Q: What surface of the target, the metal binding domain of bacterial Ada, does this 86-residue minibinder cover?

Target: MENKSNSKLIWKLVGLNGKIYLSEIPGTIGGNKLTRIYGMLDCQVAVRAIERGGYVNNRIFFLDEKTAIAAGYRPCAACMPEQYAIWKQKS

Starting binder: QNENEISAEEERMIRKLAEALEEALVAKGKKRKKLEKKALSMVKQFATKMKSKAALKFLLEVYESMPINPILRRQGTKIIRARLAQ

Computed backbone of the complex, before any changes:
């Protein structure tokens, strides 16, 4: 989008109900809406997948981990292994 | 099934494959190789069961994008693409 020269930076985030909203605050958690996985923004598995053309149409962002969990996403096994182990035991 | 519609069962298959691939990627050595081969076996099973081209396209996106062994990645990609061509 070419309109940033005259406007605030705006981020599309996914909320507690899974709906997209516009935020002046960037998200801290990334997600893939196809796989329902959330993780760190710098997750190496996610970064490598994005480089291969994955996530391009499915990359989403959450304000925080609580929001991702409420939206029904599970933690990434690679970058959040302790959270993944807890999730795995509950399922 | 429509191009943009996938069933709940097909969504579950896609999420199961993603989980299996992630577990493979965090494993090392012989265990990683076994888990990567298990993921390929899952691709074979799921691609056969999927009826929707949308589900097959999503399965391909998940499998092809993961940084697993390139030989196995190419094998599974070929299987999914053959189903898409039908």
């Amino acid at each position: 989008m070419e309109n940033k020269s005259n406007s605030k930076l705006i981020w599309k985030l996914v909320g507690l109900n899974g709906k997209i909203y516009l935020s002046e605050i960037p998200g801290t958690i990334g997600g893939n809406k196809l796989t329902r996985i959330y993780g760190m923004l710098d997750c190496q598995v996610a970064v490598r997948a994005i480089e291969r053309g994955g996530y391009v149409n499915n990359r989403i962002f959450f304000l925080d981990e609580k929001t991702a969990i409420a939206a029904g996403y599970r933690p990434c096994a690679a970058c959040m292994p302790e959270q993944y182990a807890i999730w795995k035991q509950k399922s | 099934q429509n191009e943009n519609e996938i069933s709940a069962e097909e969504e579950r298959m896609i999420r199961k494959l993603a989980e299996a691939l992630e577990e493979a990627l965090v494993a090392k050595g012989k265990k990683r190789k076994k888990l990567e081969k298990k993921a390929l076996s899952m691709v074979k099973q799921f691609a056969t069961k999927m009826k929707s081209k949308a589900a097959l396209k999503f399965l391909l996106e998940v499998y092809e994008s993961m940084p697993i062994n390139p030989i196995l990645r190419r094998q599974g990609t070929k299987i999914i693409r053959a189903r898409l061509a039908q």

A: It covers the target's L34–I37 stretch, helical residues V45 to R52, the R74–A78 loop, and helical Y84 and K88. The patch mixes small hydrophobic spots with positive charges. All structures and binding effects here are computed, not measured.

Q: Each round mutates the incumbent, the best binder so far. Is A18D likely to strengthen binding?

A: No, it is predicted to weaken it greatly. A18, in binder helix 1, rests against target T35, and the mutant has no reliable placement. Aspartate may be too large or too costly to bury there.

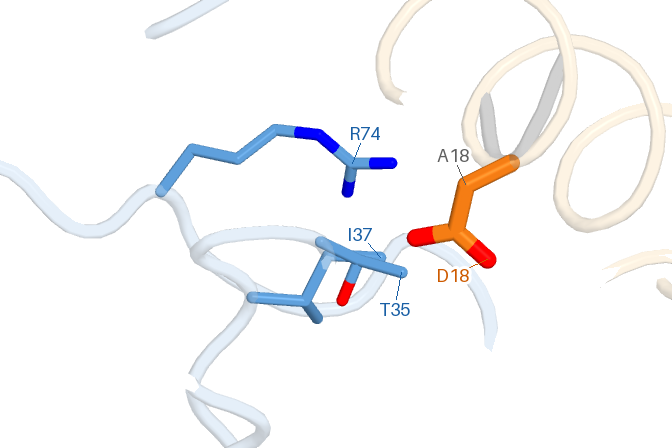
A18D overlaid on the earlier pose, with the old side chain gray, the new one orange, and target T35, I37 and R74 blue. The close-ups each come from a single predicted structure, whose polar contacts are dashed; some don't hold up in repeat predictions, and the text doesn't count them.

Q: How should E22K with L25M compare with the incumbent?

A: Binding is likely much impaired. In helix 1, E22 forms a salt bridge with target R74 and hydrogen-bonds to the backbone of target A77, while L25 touches target V45. No dependable complex emerges. Lysine facing arginine is a plausible cause, though the mutations are not separated.

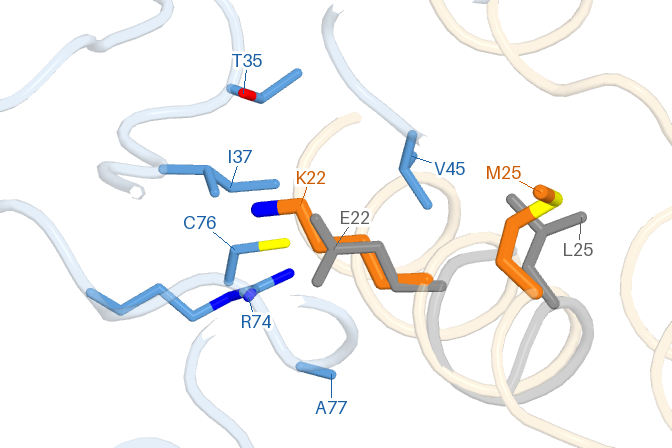
E22K and L25M overlaid on the earlier pose, near target V45, R74 and A77.

Q: Is the effect of R73W on affinity positive, negative or null?

A: Negative, by prediction. R73 in helix 4 sits near the like-charged target R52. Tryptophan removes that repulsion but only grazes R52, and the contacts do not explain the loss.

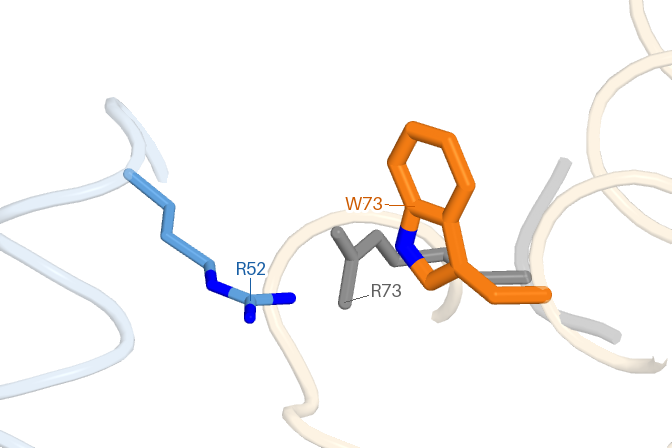
R73W beside target R52.

Q: Would R15Y with M66Q tighten binding?

A: No, a large loss is expected. Helix 1's R15 lies against target T35 and R36, and the binder's loop residue M66 meets target V45. The mutant cannot be placed with confidence, and either change could contribute.

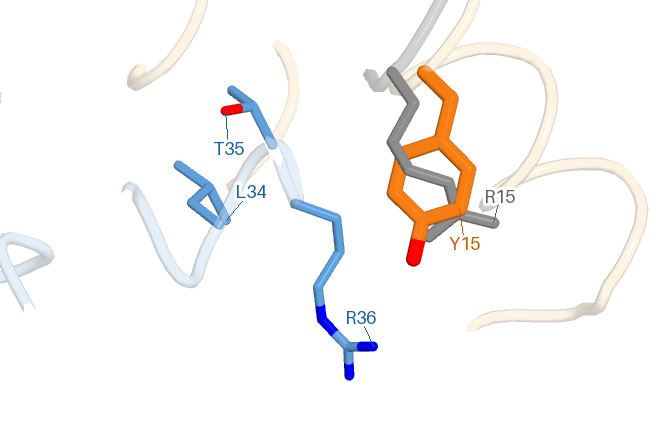
R15Y near target L34, T35 and R36.

Q: What is the outlook for E22N with P67A?

A: Much poorer predicted binding, with no settled arrangement. Asparagine lacks the charge that pairs with target R74, and alanine replaces a loop proline that rests on target R48. Both losses may matter.

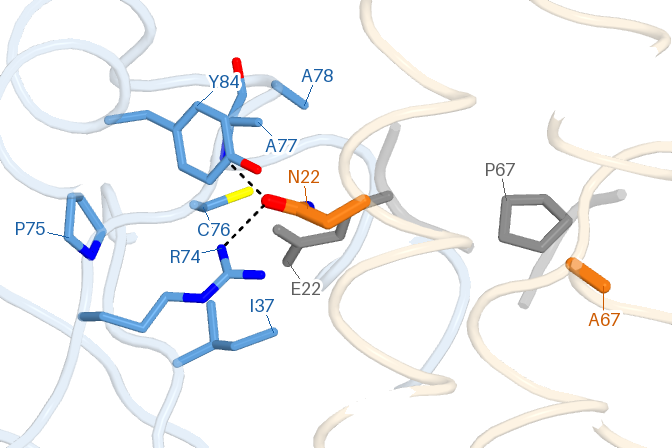
E22N and P67A, with target R74, C76 and A77.

Q: Which way do E19F and E23I together move affinity?

A: Sharply down, in the prediction. Both helix 1 glutamates hydrogen-bond to target Y84 and form salt bridges with target K88. Hydrophobic side chains can do neither, which probably explains why no convincing complex forms.

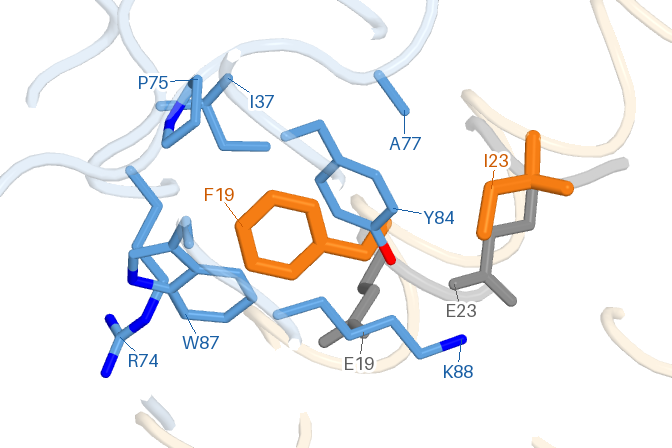
E19F and E23I near target Y84, W87 and K88.

Q: Is S65R with R73Q likely to help?

A: No, modelled binding is far weaker, and the pose is uncertain. The binder's small loop residue S65 touches target A49. Arginine there may crowd an already positive helix, outweighing any relief from neutralizing binder position 73.

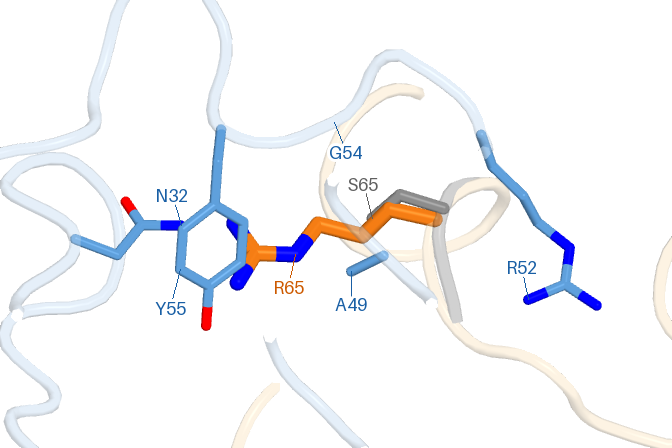
S65R overlaid on the earlier pose, near target A49, R52 and Y55.

Q: How is I14F expected to fare?

A: Far worse than the incumbent. I14 in helix 1 nestles against target L34, and the mutant finds no trustworthy fit. Phenylalanine is also hydrophobic, so its size or shape is the likelier problem.

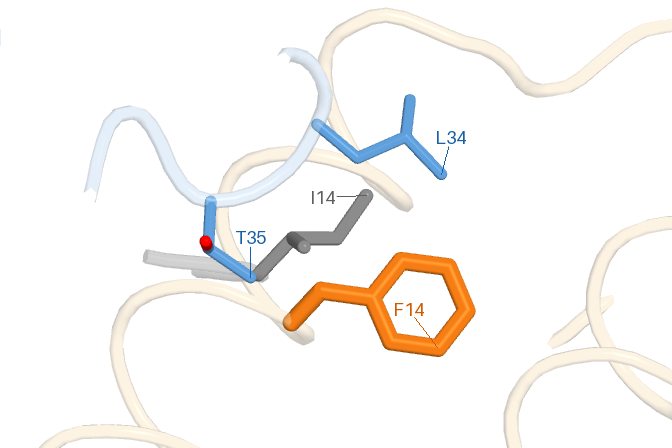
I14F near target L34 and T35.

Q: Is E23K with S65Y a gain, a loss or neither?

A: A predicted loss. Binder Y65 keeps target A49, adds target R52, G53 and G54, and makes a backbone hydrogen bond to R52. But binder K23 only brushes target Y84, losing that hydrogen bond and the bridge to target K88. That may outweigh the new contacts.

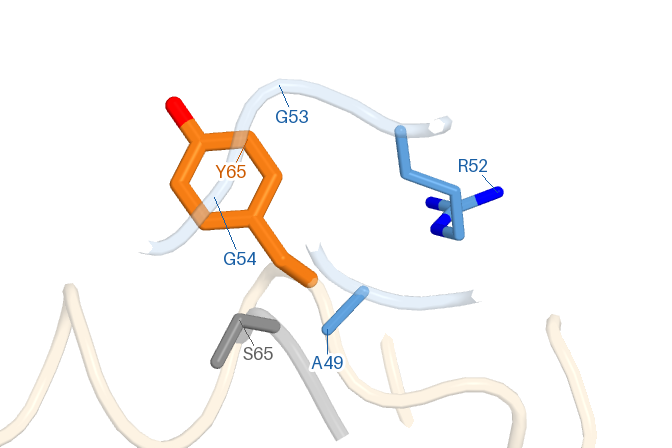
S65Y with target A49, R52, G53 and G54.

Q: Should R15T strengthen binding?

A: No, it is predicted to weaken it severely, leaving no clear pose. Threonine probably cannot match arginine's reach across target T35 and R36, and it suits a helix less well.

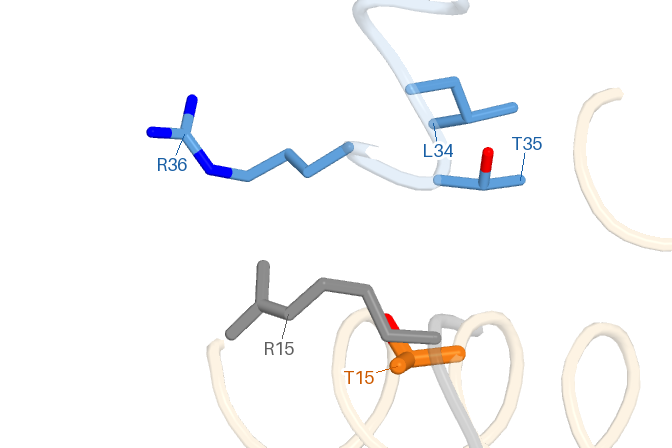
R15T near target L34, T35 and R36.

Q: Where does E22W with M66Q stand against the incumbent?

A: Far below it in predicted binding, with no reliable placement. Tryptophan puts uncharged bulk where an acid meets target R74. The share due to M66Q cannot be separated out.

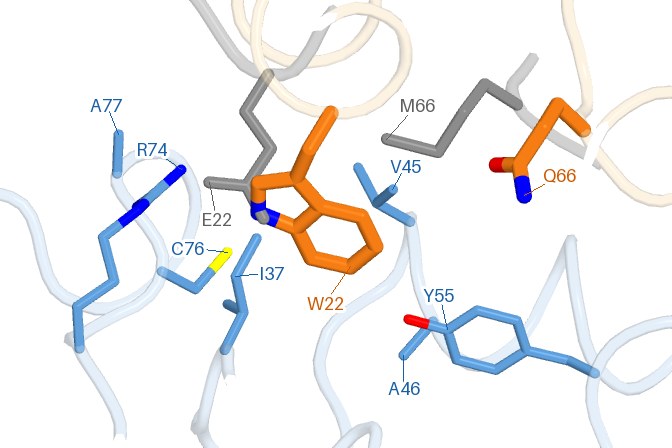
E22W and M66Q, with target V45, R74 and A77.

Q: What is the effect of L25W with R73Y on affinity?

A: About null, as computed, so the starting design stays. Binder residue 25 moves from target V45 to R48, and Y73 has no stable partner. Binder V62 and M66 gain contacts while I14, A18 and E19 lose some, an apparently even trade.

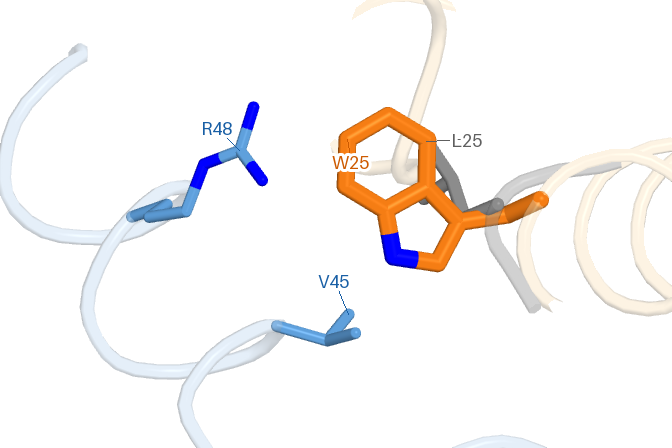
L25W with target V45 and R48.

Q: Is F58N likely to improve binding?

A: Yes, the predicted gain is large, and this becomes the incumbent. In helix 3, asparagine touches target L34 as phenylalanine does, while binder I14 loses its contact there. A smaller, polar residue may suit this loop better, but the contacts do not explain so large a gain.

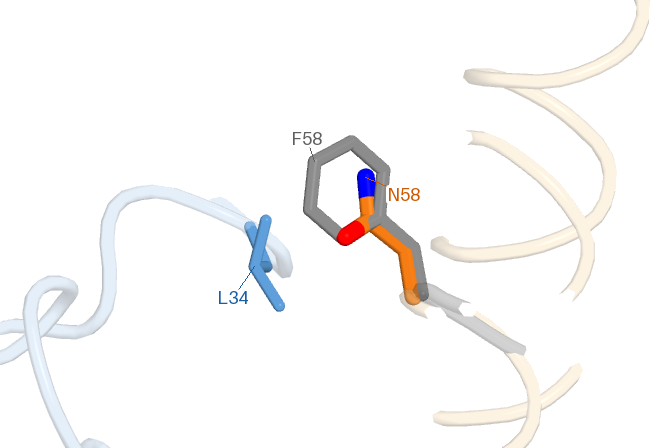
F58N beside target L34.

Q: On that background, what is expected of E22D with M66Q?

A: Improved predicted binding, and both are kept. The shorter D22 holds the bridge to target R74 and touches target Y84, giving up the hydrogen bond to target A77. Q66 only skims target V45. Binder E11, I14 and R15 gain contacts with target L34, while E23, L25 and V26 lose others, suggesting that helix 1 resettles. Neither mutation can take sole credit.

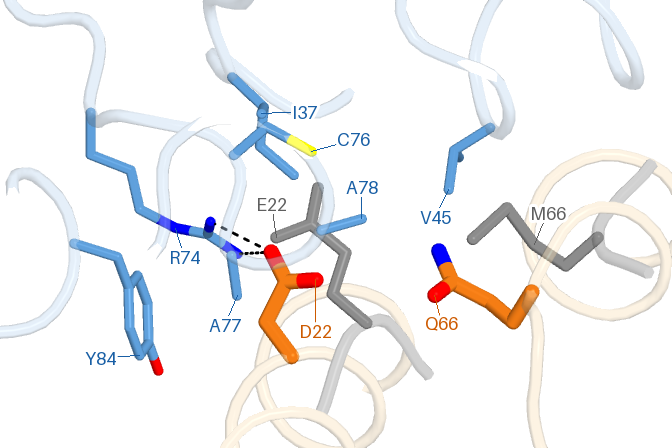
E22D and M66Q, with target V45, R74, A77 and Y84.

Q: Is V26Y with R73Y positive, negative or null?

A: Strongly negative in the prediction. In helix 1, Y26 keeps valine's contact with target Y84 and adds target A85. Y73 removes a charge near target R48 but finds no lasting contact. These changes do not account for the drop.

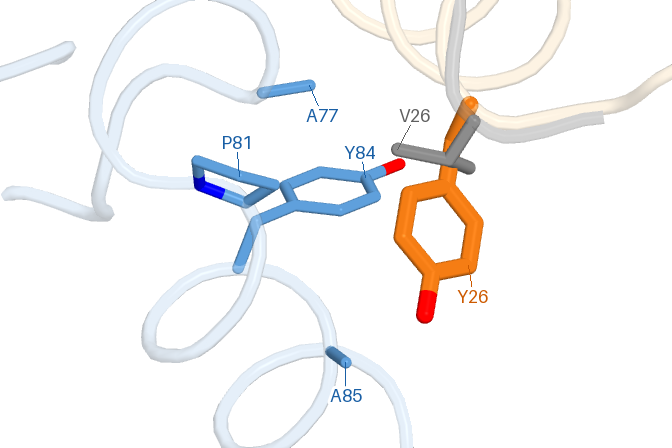
V26Y near target P81, Y84 and A85.

Q: Would E23D with S65P strengthen binding?

A: Yes, a gain is predicted, and the pair joins the incumbent. D23 keeps the bridge to target K88 and restores a hydrogen bond to target Y84. P65 retains serine's contacts with target V45 and A49 and its backbone hydrogen bond to R48, and now also leans on R48. Proline may steady the loop, though contacts also shift at binder A18, E19 and V26.

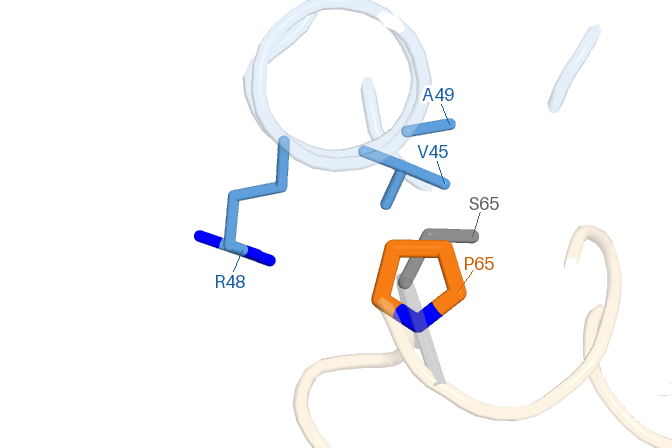
S65P with target V45, R48 and A49.

Q: How should R15D with D23M compare?

A: Predicted binding is greatly impaired, with no credible pose. Binder R15 hydrogen-bonds to the backbone of target L34, and D23 engages target Y84 and K88. Aspartate might seem to suit target R36, but it lacks arginine's reach and donor groups, and methionine cannot form a salt bridge.

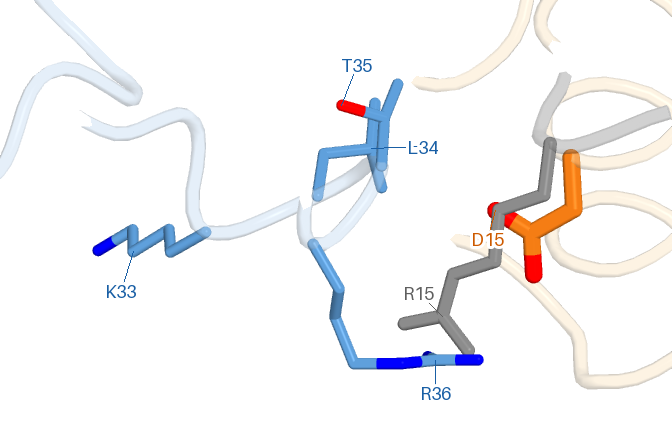
R15D near target K33, L34, T35 and R36.

Q: Does N58S raise affinity, lower it or leave it alone?

A: It is predicted to change little, so the incumbent stays. Binder N58 touches target L34 and hydrogen-bonds to the target's own N58. Serine loses that bond and scarcely reaches L34, suggesting that neither contact is essential.

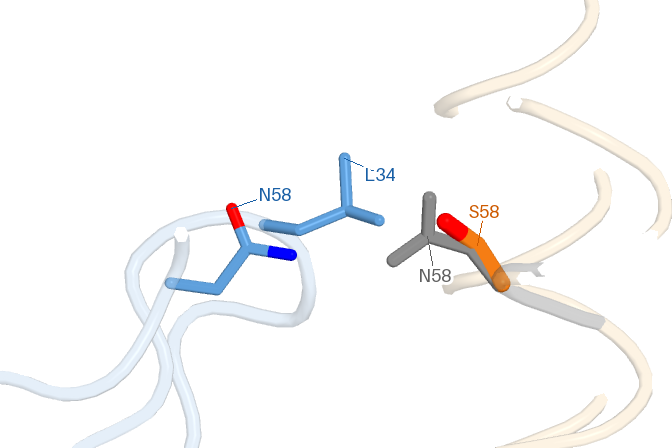
Binder N58S with target L34 and N58.

Q: Which design is best overall?

A: The one carrying E22D, D23 from E23D, F58N, S65P and M66Q. It has a confidently modelled interface and is predicted to bind far better than the start.

Final binder: QNENEISAEEERMIRKLAEALDDALVAKGKKRKKLEKKALSMVKQFATKMKSKAALKNLLEVYEPQPINPILRRQGTKIIRARLAQ

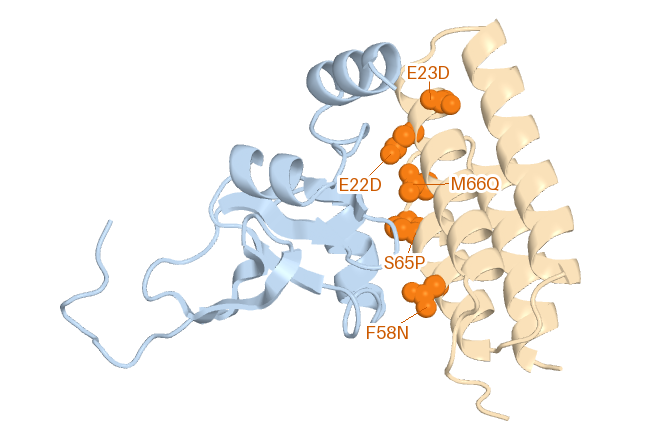
The final complex, with the target pale blue, the binder pale orange and the mutated side chains as orange spheres.

Q: What does this target want from a binder?

A: The predictions favor acids at binder positions 19, 22 and 23, facing target R74, Y84 and K88. Aspartate serves at 22 and 23, and every variant lacking one of these charges fares worse, though always with a second mutation present. Around target L34 to R36, they favor a long arginine at 15, isoleucine at 14, alanine at 18 and a small polar residue at 58. Against the target helix from V45 to R52, the favored loop has prolines at 65 and 67 and accepts glutamine at 66.

They argue against phenylalanine at binder positions 14 and 58, aspartate at 18 and threonine at 15. No variant that replaces binder R73 comes out ahead, so a nearby like charge is not reason enough to mutate a residue.